# Fitting a nanobody to a TonB C-terminal domain-containing protein

The site on this bacterial TonB C-terminal domain-containing protein posed a problem of mixed chemistry. Aromatic and aliphatic side chains lay among acids and lysines, so a binder had to cover greasy surface without stranding polar groups.

Target sequence: MKKLICLVLLLLNGCIARYKDISRLPEYSSLIGKHYVLTSDMYISGVNAPPGYGSEIDYYKISPIHPTWSGPELISRHILSTNNILTVKNIRKCTNCPFEDRIEAVVTTHPYIPAINDVPVRIRLKYLFSADFAKQTD

Starting nanobody (VHH): EVQLVESGGGLVQAGGSLRLSCVASGIDFDSLAIAWYRQPPGNERDWVATIFPGFTSYADSVKGRFTVSRDNAKNTLYLQMNSLEPEDTATYYCWDILSHIWGQGTLVTVSS

Predicted complex (target, then binder):
């Protein structure tokens, strides 16, 4: 009885973001393989995926230094310095984000190499396209 | 909020040229990423071109005939359409690929 009540309460979902790979859509597909050079320092942060209370890094997130964010999901944080090259591997869109159409690039970085290479590195497309943070080089 | 307004559509003879405009507001124009679509009468919307910061990509059917350019002083994107064919007849839309906001469209009719 008590364990069933606890299981029902665990079904009270937090909004876990769900993503669709949109790399093959013609309006995005030419971004695949493009190189961007960082024009500002950014954070690269190791993140534990939702619900965010574990200790594993499930992905890295590239984000502006300002405004700074924090939370229990933040496992590590380093500076990704100017002149790092981001190479676009695929594009993904959040399908259940309630307040904005969140679109991300999954990237590789050079010369910075995250401690866990098989873990995805993600950046919001709006930062990749902003002259404050990055510039397309090819 | 993002707003996009297309203009410049009209009637043109085959082989002619037309320039469409897409005026953007509520967006940082230097980071603008806009797709042009067209919808032929009775058909689905087809992708035409996407302008990204730093480069532009074109559908095969329009390469060499259509060119996207920008005027930062006017917050305006242009679609220059040359060597128009009757199959280019459509309502042309601009669409912000980050916010997914559509313009209202502008009609282009190419007569034979």
């Amino acid at each position: 009885m008590k364990k069933l009540i606890c299981l029902v309460l665990l079904l009270l979902n937090g909004c876990i973001a769900r993503y669709k790979d949109i790399s093959r859509l013609p309006e995005y597909s030419s971004l695949i393989g493009k190189h961007y050079v960082l024009t500002s320092d950014m954070y690269i942060s190791g993140v534990n995926a939702p619900p965010g209370y574990g200790s594993e890094i499930d992905y890295y997130k590239i984000s502006p230094i300002h405004p700074t964010w924090s939370g229990p999901e933040l496992i590590s944080r380093h500076i990704l310095s100017t002149n790092n090259i981001l190479t676009v591997k695929n594009i993904r869109k959040c399908t259940n984000c309630p307040f904005e159409d969140r679109i991300e690039a999954v990237v590789t970085t050079h010369p910075y190499i995250p401690a866990i290479n098989d873990v995805p590195v993600r950046i919001r497309l709006k930062y990749l396209f902003s002259a404050d943070f990055a510039k397309q080089t090819d | 909020e993002v707003q996009l307004v297309e203009s410049g559509g009209g009637l043109v003879q085959a082989g002619g040229s037309l320039r469409l405009s897409c005026v953007a507001s509520g967006i940082d124009f230097d980071s603008l990423a806009i797709a042009w679509y067209r919808q032929p009468p009775g058909n689905e919307r087809d992708w035409v071109a996407t302008i990204f910061p730093g480069f532009t990509s074109y559908a095969d059917s329009v390469k060499g005939r259509f060119t996207v350019s920008r005027d930062n002083a006017k917050n305006t994107l242009y679609l220059q359409m040359n060597s128009l064919e009757p199959e280019d007849t459509a309502t042309y839309y601009c669409w912000d690929i980050l916010s997914h906001i559509w313009g209202q469209g502008t009609l282009v009719t190419v007569s034979s």

All structures and binding effects here were computed, and none has been tested experimentally. Numbering runs sequentially along each chain, not by an antibody scheme. A script chose the replacements, applying each trial to the baseline, the best design up to that point.

## Trial 1

Two CDR3 residues changed: I to L at position 97 and L to F at position 98. I97 had rested against target Y28 and hydrogen-bonded to it through the backbone, while L98 lay against target L125, K126 and F129. From what the model said, the pair likely diminished binding. No reliable pose emerged, perhaps because the new shapes fitted poorly, but neither replacement could be singled out.

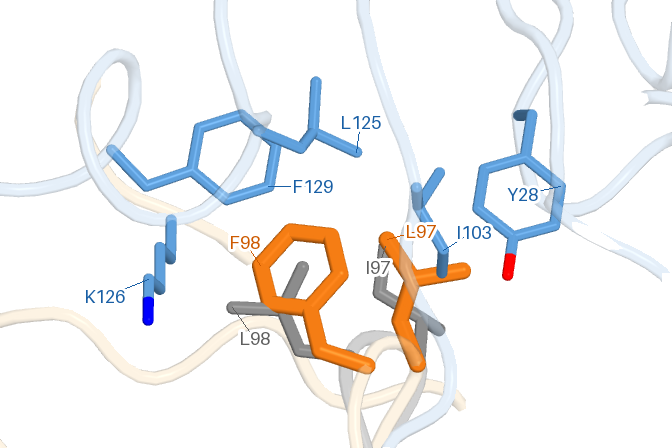
Replacements at binder positions 97 (I to L) and 98 (L to F) near target Y28, L125 and F129, with old side chains gray, new ones orange and target residues blue. Each close-up shows one of several predicted models, with close polar atoms joined by dashes; the text goes by what most predictions agree on, which may be fewer bonds.

## Trial 2

Next came W to S at position 95 and L to G at position 98, both in CDR3. W95 had leaned on target E27, and L98 on the patch around L125. Honestly, the mutant looked like a step backward in predicted binding. Its placement was uncertain, plausibly because the pair stripped away so much nonpolar surface.

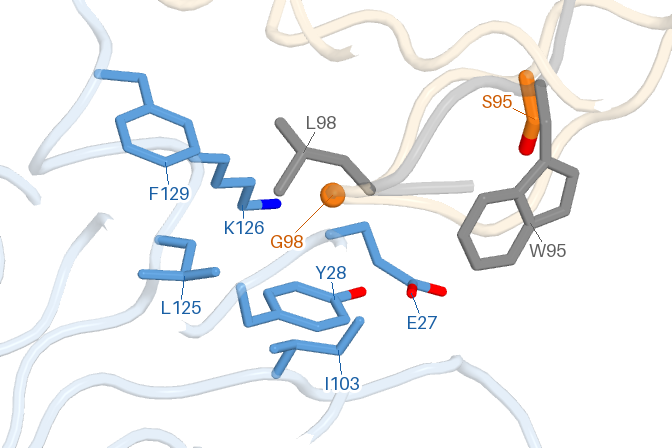
W to S at position 95 and L to G at position 98, with target E27, L125 and F129.

## Trial 3

In CDR1, A to R at position 33 replaced a methyl group that touched target F129. The predicted outcome was a loss of affinity. The model found no convincing arrangement, suggesting that a long, charged side chain had no room beside that ring.

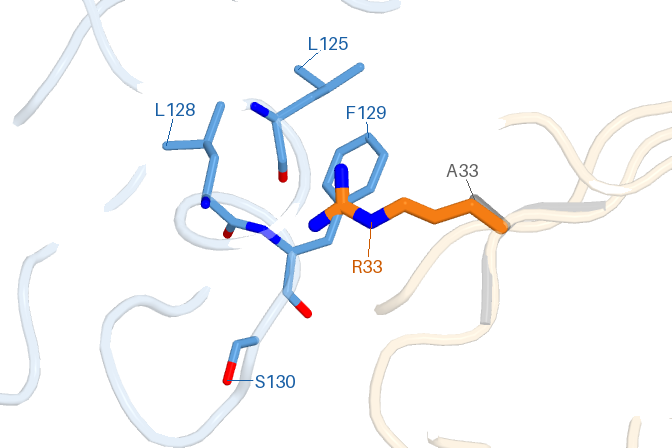
A to R at position 33, near target L125, L128 and F129.

## Trial 4

CDR2 received P to E at position 53 and G to D at position 54. P53 had contacted target F129, and G54 only grazed target Q136. With these replacements, the binder likely ranked below the baseline. The pose was unresolved. Adding acids near an aromatic surface could have been costly, as could losing the backbone shapes that proline and glycine allow.

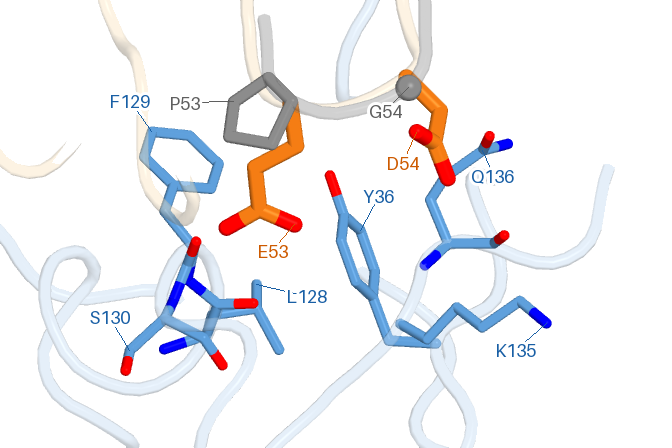
P to E at position 53 and G to D at position 54, near target F129 and Q136.

## Trial 5

I to V at position 97 shortened the side chain lying against target Y28 by one carbon. According to the model, this likely weakened binding. No dependable complex formed. Valine kept the branch near the backbone, so isoleucine's extra reach may have mattered.

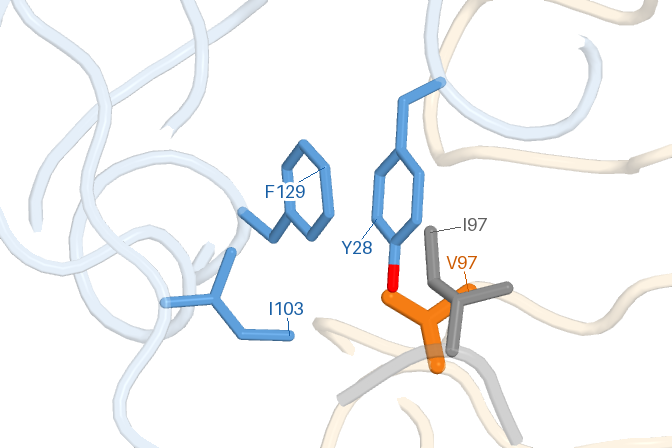
I to V at position 97, with target Y28, I103 and F129.

## Trial 6

I to M at position 97 offered target Y28 a longer, unbranched neighbor. This mutant looked like a setback for predicted affinity, and its docking was doubtful. Taken with valine, it suggested that isoleucine's particular shape counted for more than greasiness alone.

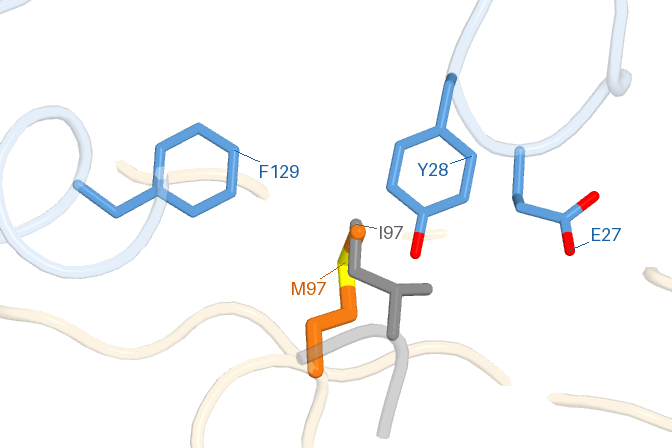
I to M at position 97, with target E27, Y28 and F129.

## Trial 7

G to S at position 54 added a small polar side chain where CDR2 had just brushed target Q136. The prediction was a gain of affinity, and this became the baseline. S54 settled against Q136, although binder H100 lost its hydrogen bond to target K93. The closer fit may have outweighed that loss.

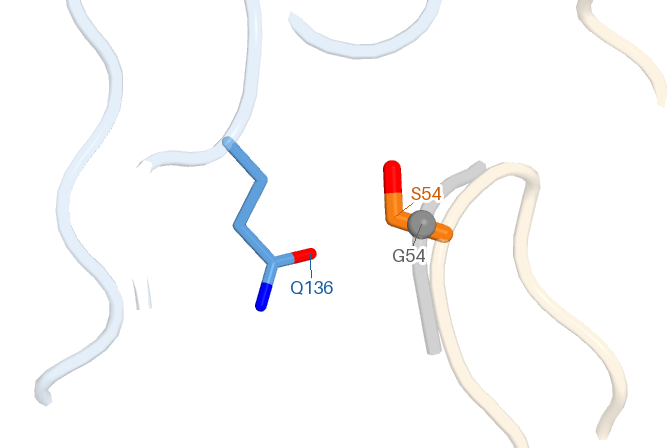
G to S at position 54, beside target Q136.

## Trial 8

S to A at position 31 removed a hydroxyl from a CDR1 residue touching target F129. The binder likely ranked alongside the baseline in affinity, and the replacement was not kept. A31 touched both F129 and S130, so the hydroxyl seemed dispensable and the added contact of little value.

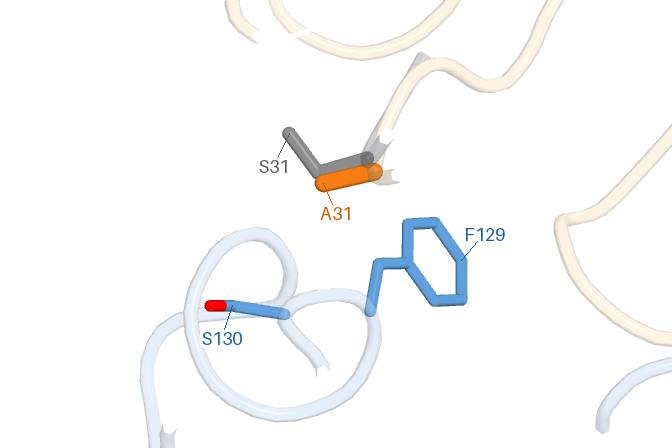
S to A at position 31, beside target F129 and S130.

## Trial 9

F to D at position 52 exchanged the CDR2 ring that lay against target L31 and F129 for a carboxylate. By the model's account, binding likely fell sharply. No credible pose remained. Aspartate presumably could not cover those hydrophobic residues, and its charge would have been costly to bury.

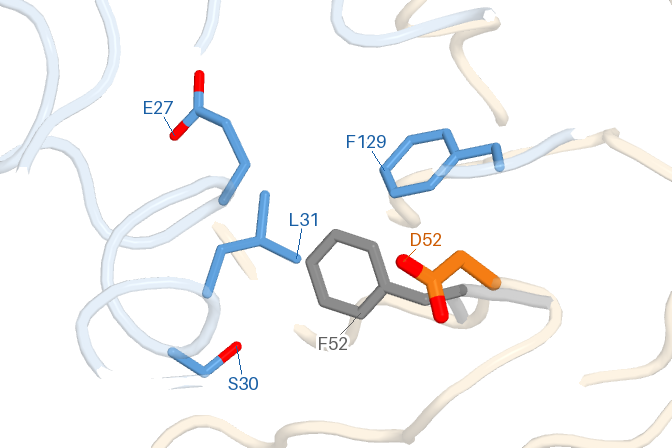
F to D at position 52, near target L31 and F129.

## Trial 10

S to N at position 57 enlarged a CDR2 residue that had only skimmed target S30. Frankly, the mutant looked like a step down in modeled binding. N57 did make fuller contact with S30, so the contacts did not explain the decline.

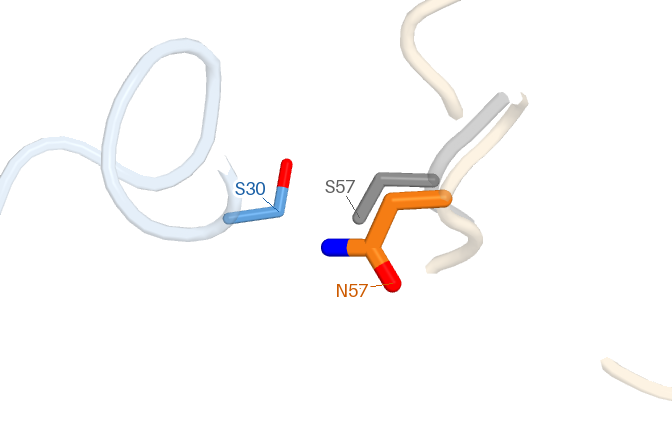
S to N at position 57, beside target S30.

## Trial 11

S to N at position 99 altered a CDR3 residue in glancing contact with target D101. The computed outcome was lower affinity. N99 held no lasting contact with the target, and binder H100 lost its hydrogen bond to target Y28. The larger amide may have disturbed the loop that positioned the histidine.

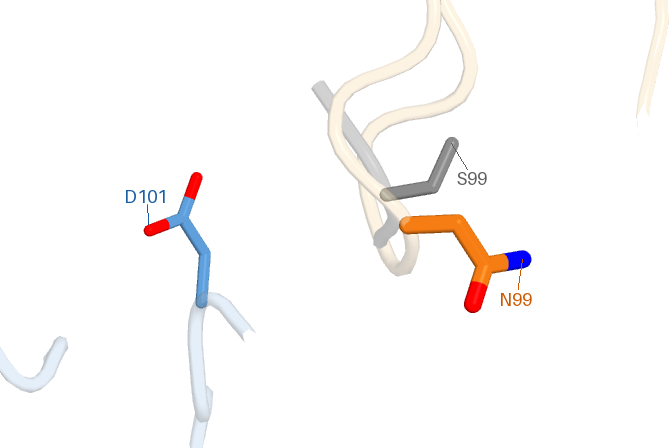
S to N at position 99, near target D101.

## Trial 12

I to E at position 97 put an acid in place of the hydrocarbon against target Y28. With it, the binder likely ranked far below the baseline. The complex could not be placed with confidence. Glutamate probably suffered both from lost nonpolar packing and from repulsion by nearby target E27.

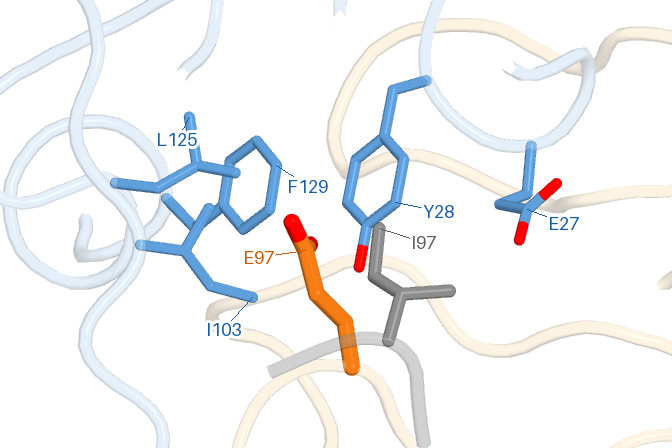
I to E at position 97, near target E27, Y28 and F129.

## Trial 13

L to W at position 98 brought a large indole to the spot where leucine met target L125, K126 and F129. From what the model said, it likely diminished binding greatly. No trustworthy pose appeared, as might be expected if the ring overfilled the space.

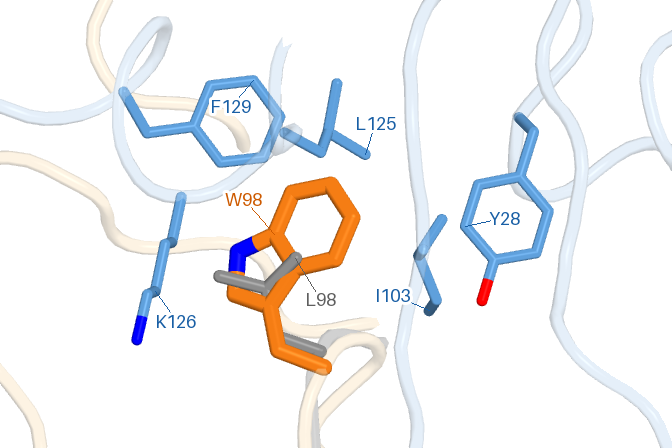
L to W at position 98, near target L125, K126 and F129.

## Trial 14

L to F at position 98, now on its own, presented a smaller aromatic to the same target residues. The mutant looked like a long step backward in predicted binding, again without a settled pose. Since both rings had fared badly, as had the pair containing glycine, this patch seemed to suit a medium-sized aliphatic side chain.

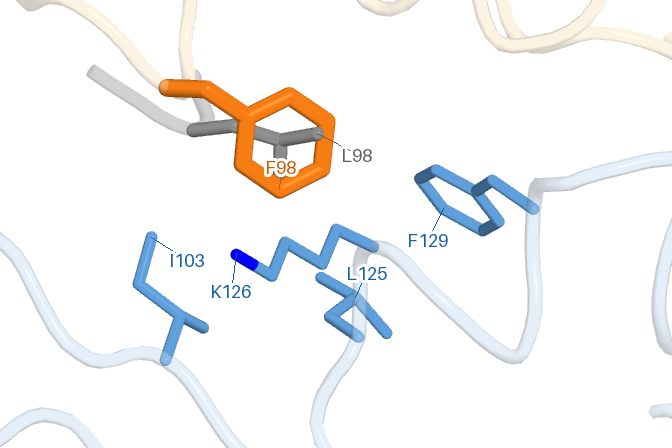
L to F at position 98, with target I103, L125, K126 and F129.

## Trial 15

T to S at position 56 removed a methyl from a CDR2 residue with no persistent target contact. The predicted outcome was stronger binding, and the variant became the baseline. S56 also stayed clear of the target, but binder S57 gained a hydrogen bond to target S30, and binder I97 now reached target F129. The effect was probably indirect, through a small shift in how the loops sat.

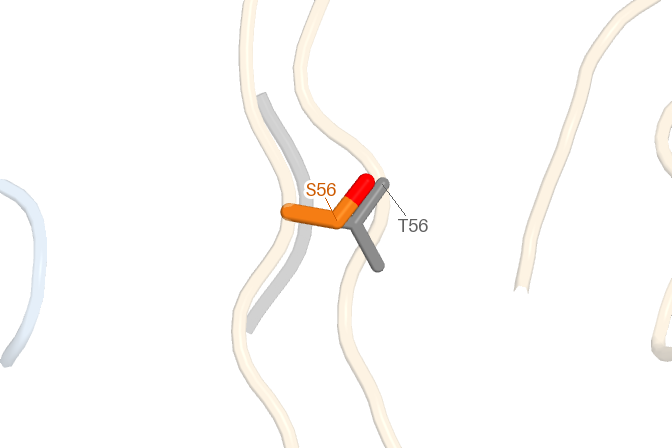
T to S at position 56, with no target residue near enough to be drawn.

## Trial 16

CDR1 took S to A at position 31 and I to V at position 34. S31 had touched target F129, whereas I34 made no regular contact with the target. With both, the binder likely ranked above the baseline, and they were carried forward. A31 still met F129 and V34 stayed out of the interface, so the contacts offered no explanation. Alanine alone had been neutral on an earlier baseline, but valine was never tested separately, leaving the credit with the pair.

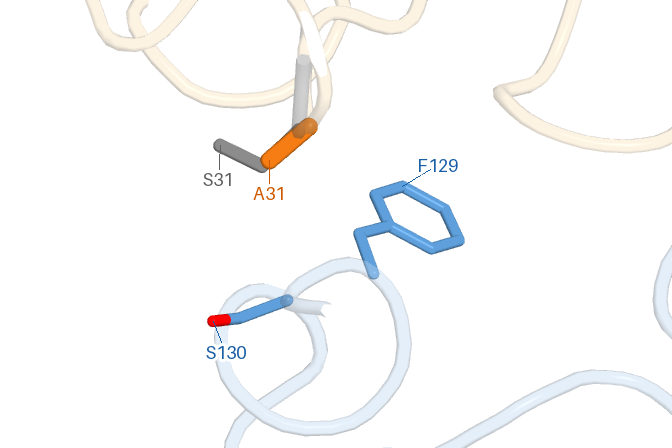
S to A at position 31, with target F129 and S130.

## Trial 17

F to L at position 52 came with S to D at position 99. F52 had covered target L31 and F129, and S99 lay at the fringe of target D101. The model indicated that binding likely dropped steeply, and it gave no secure pose. Leucine may have been too small a substitute for the ring, or the new acid may have repelled D101.

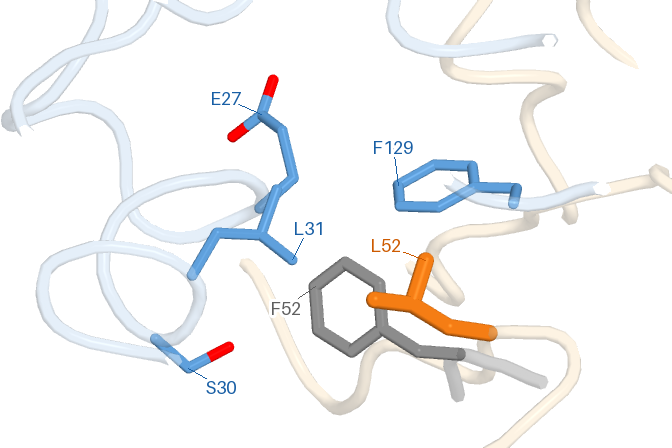
F to L at position 52, near target L31 and F129.

## Trial 18

A to S at position 31 was combined with I to R at position 97. A31 had touched target F129, while I97 lay against both Y28 and F129 and kept its backbone bond to Y28. The mutant looked like a major setback in predicted affinity, with no well-defined pose. Arginine was the likelier cause, since earlier baselines had tolerated S31, although it was not tested alone.

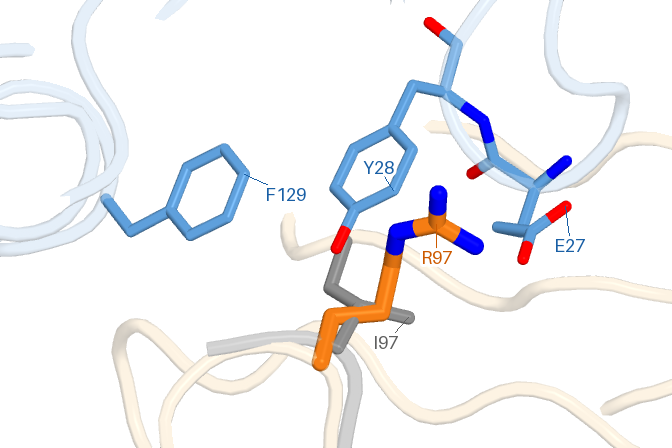
I to R at position 97, near target E27, Y28 and F129.

## What this target wants from a binder

The best design came from trial 16. It carried S to A at position 31, I to V at position 34, G to S at position 54 and T to S at position 56. Its modeled interface was confident, and its predicted binding was far better than that of the start.

Final sequence: EVQLVESGGGLVQAGGSLRLSCVASGIDFDALAVAWYRQPPGNERDWVATIFPSFSSYADSVKGRFTVSRDNAKNTLYLQMNSLEPEDTATYYCWDILSHIWGQGTLVTVSS

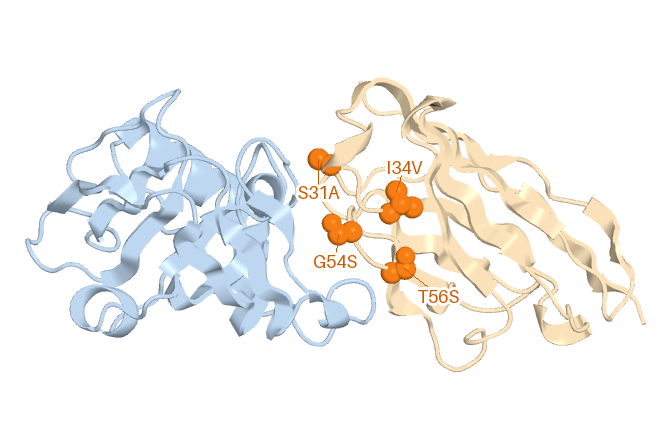
The final complex, with the target pale blue, the binder pale orange and side chains that differ from the start as orange spheres.

The predictions favored a closely fitted nonpolar surround for target F129, supplied by binder A31, A33, F52, P53, I97 and L98. They preferred a small residue at position 33, phenylalanine at 52, isoleucine at 97 and leucine at 98.

Around that core, binder Y37 and T50 hydrogen-bonded to target E27, with W47 and W95 lying against it. Binder F55 covered target S30, L31, K34 and Q136, while H100 hydrogen-bonded to target Y28 and D101. Apart from W95, changed only in a pair, these residues went untested.

At the edges, the predictions favored serine at binder positions 54, 56, 57 and 99, although the contact between S54 and target Q136 was not a clear feature of the final model. They argued against charges near F129, aromatic rings at 98, asparagine at 57 or 99, and even conservative replacements at 97. The predicted gains came from small adjustments around an intact hydrophobic core.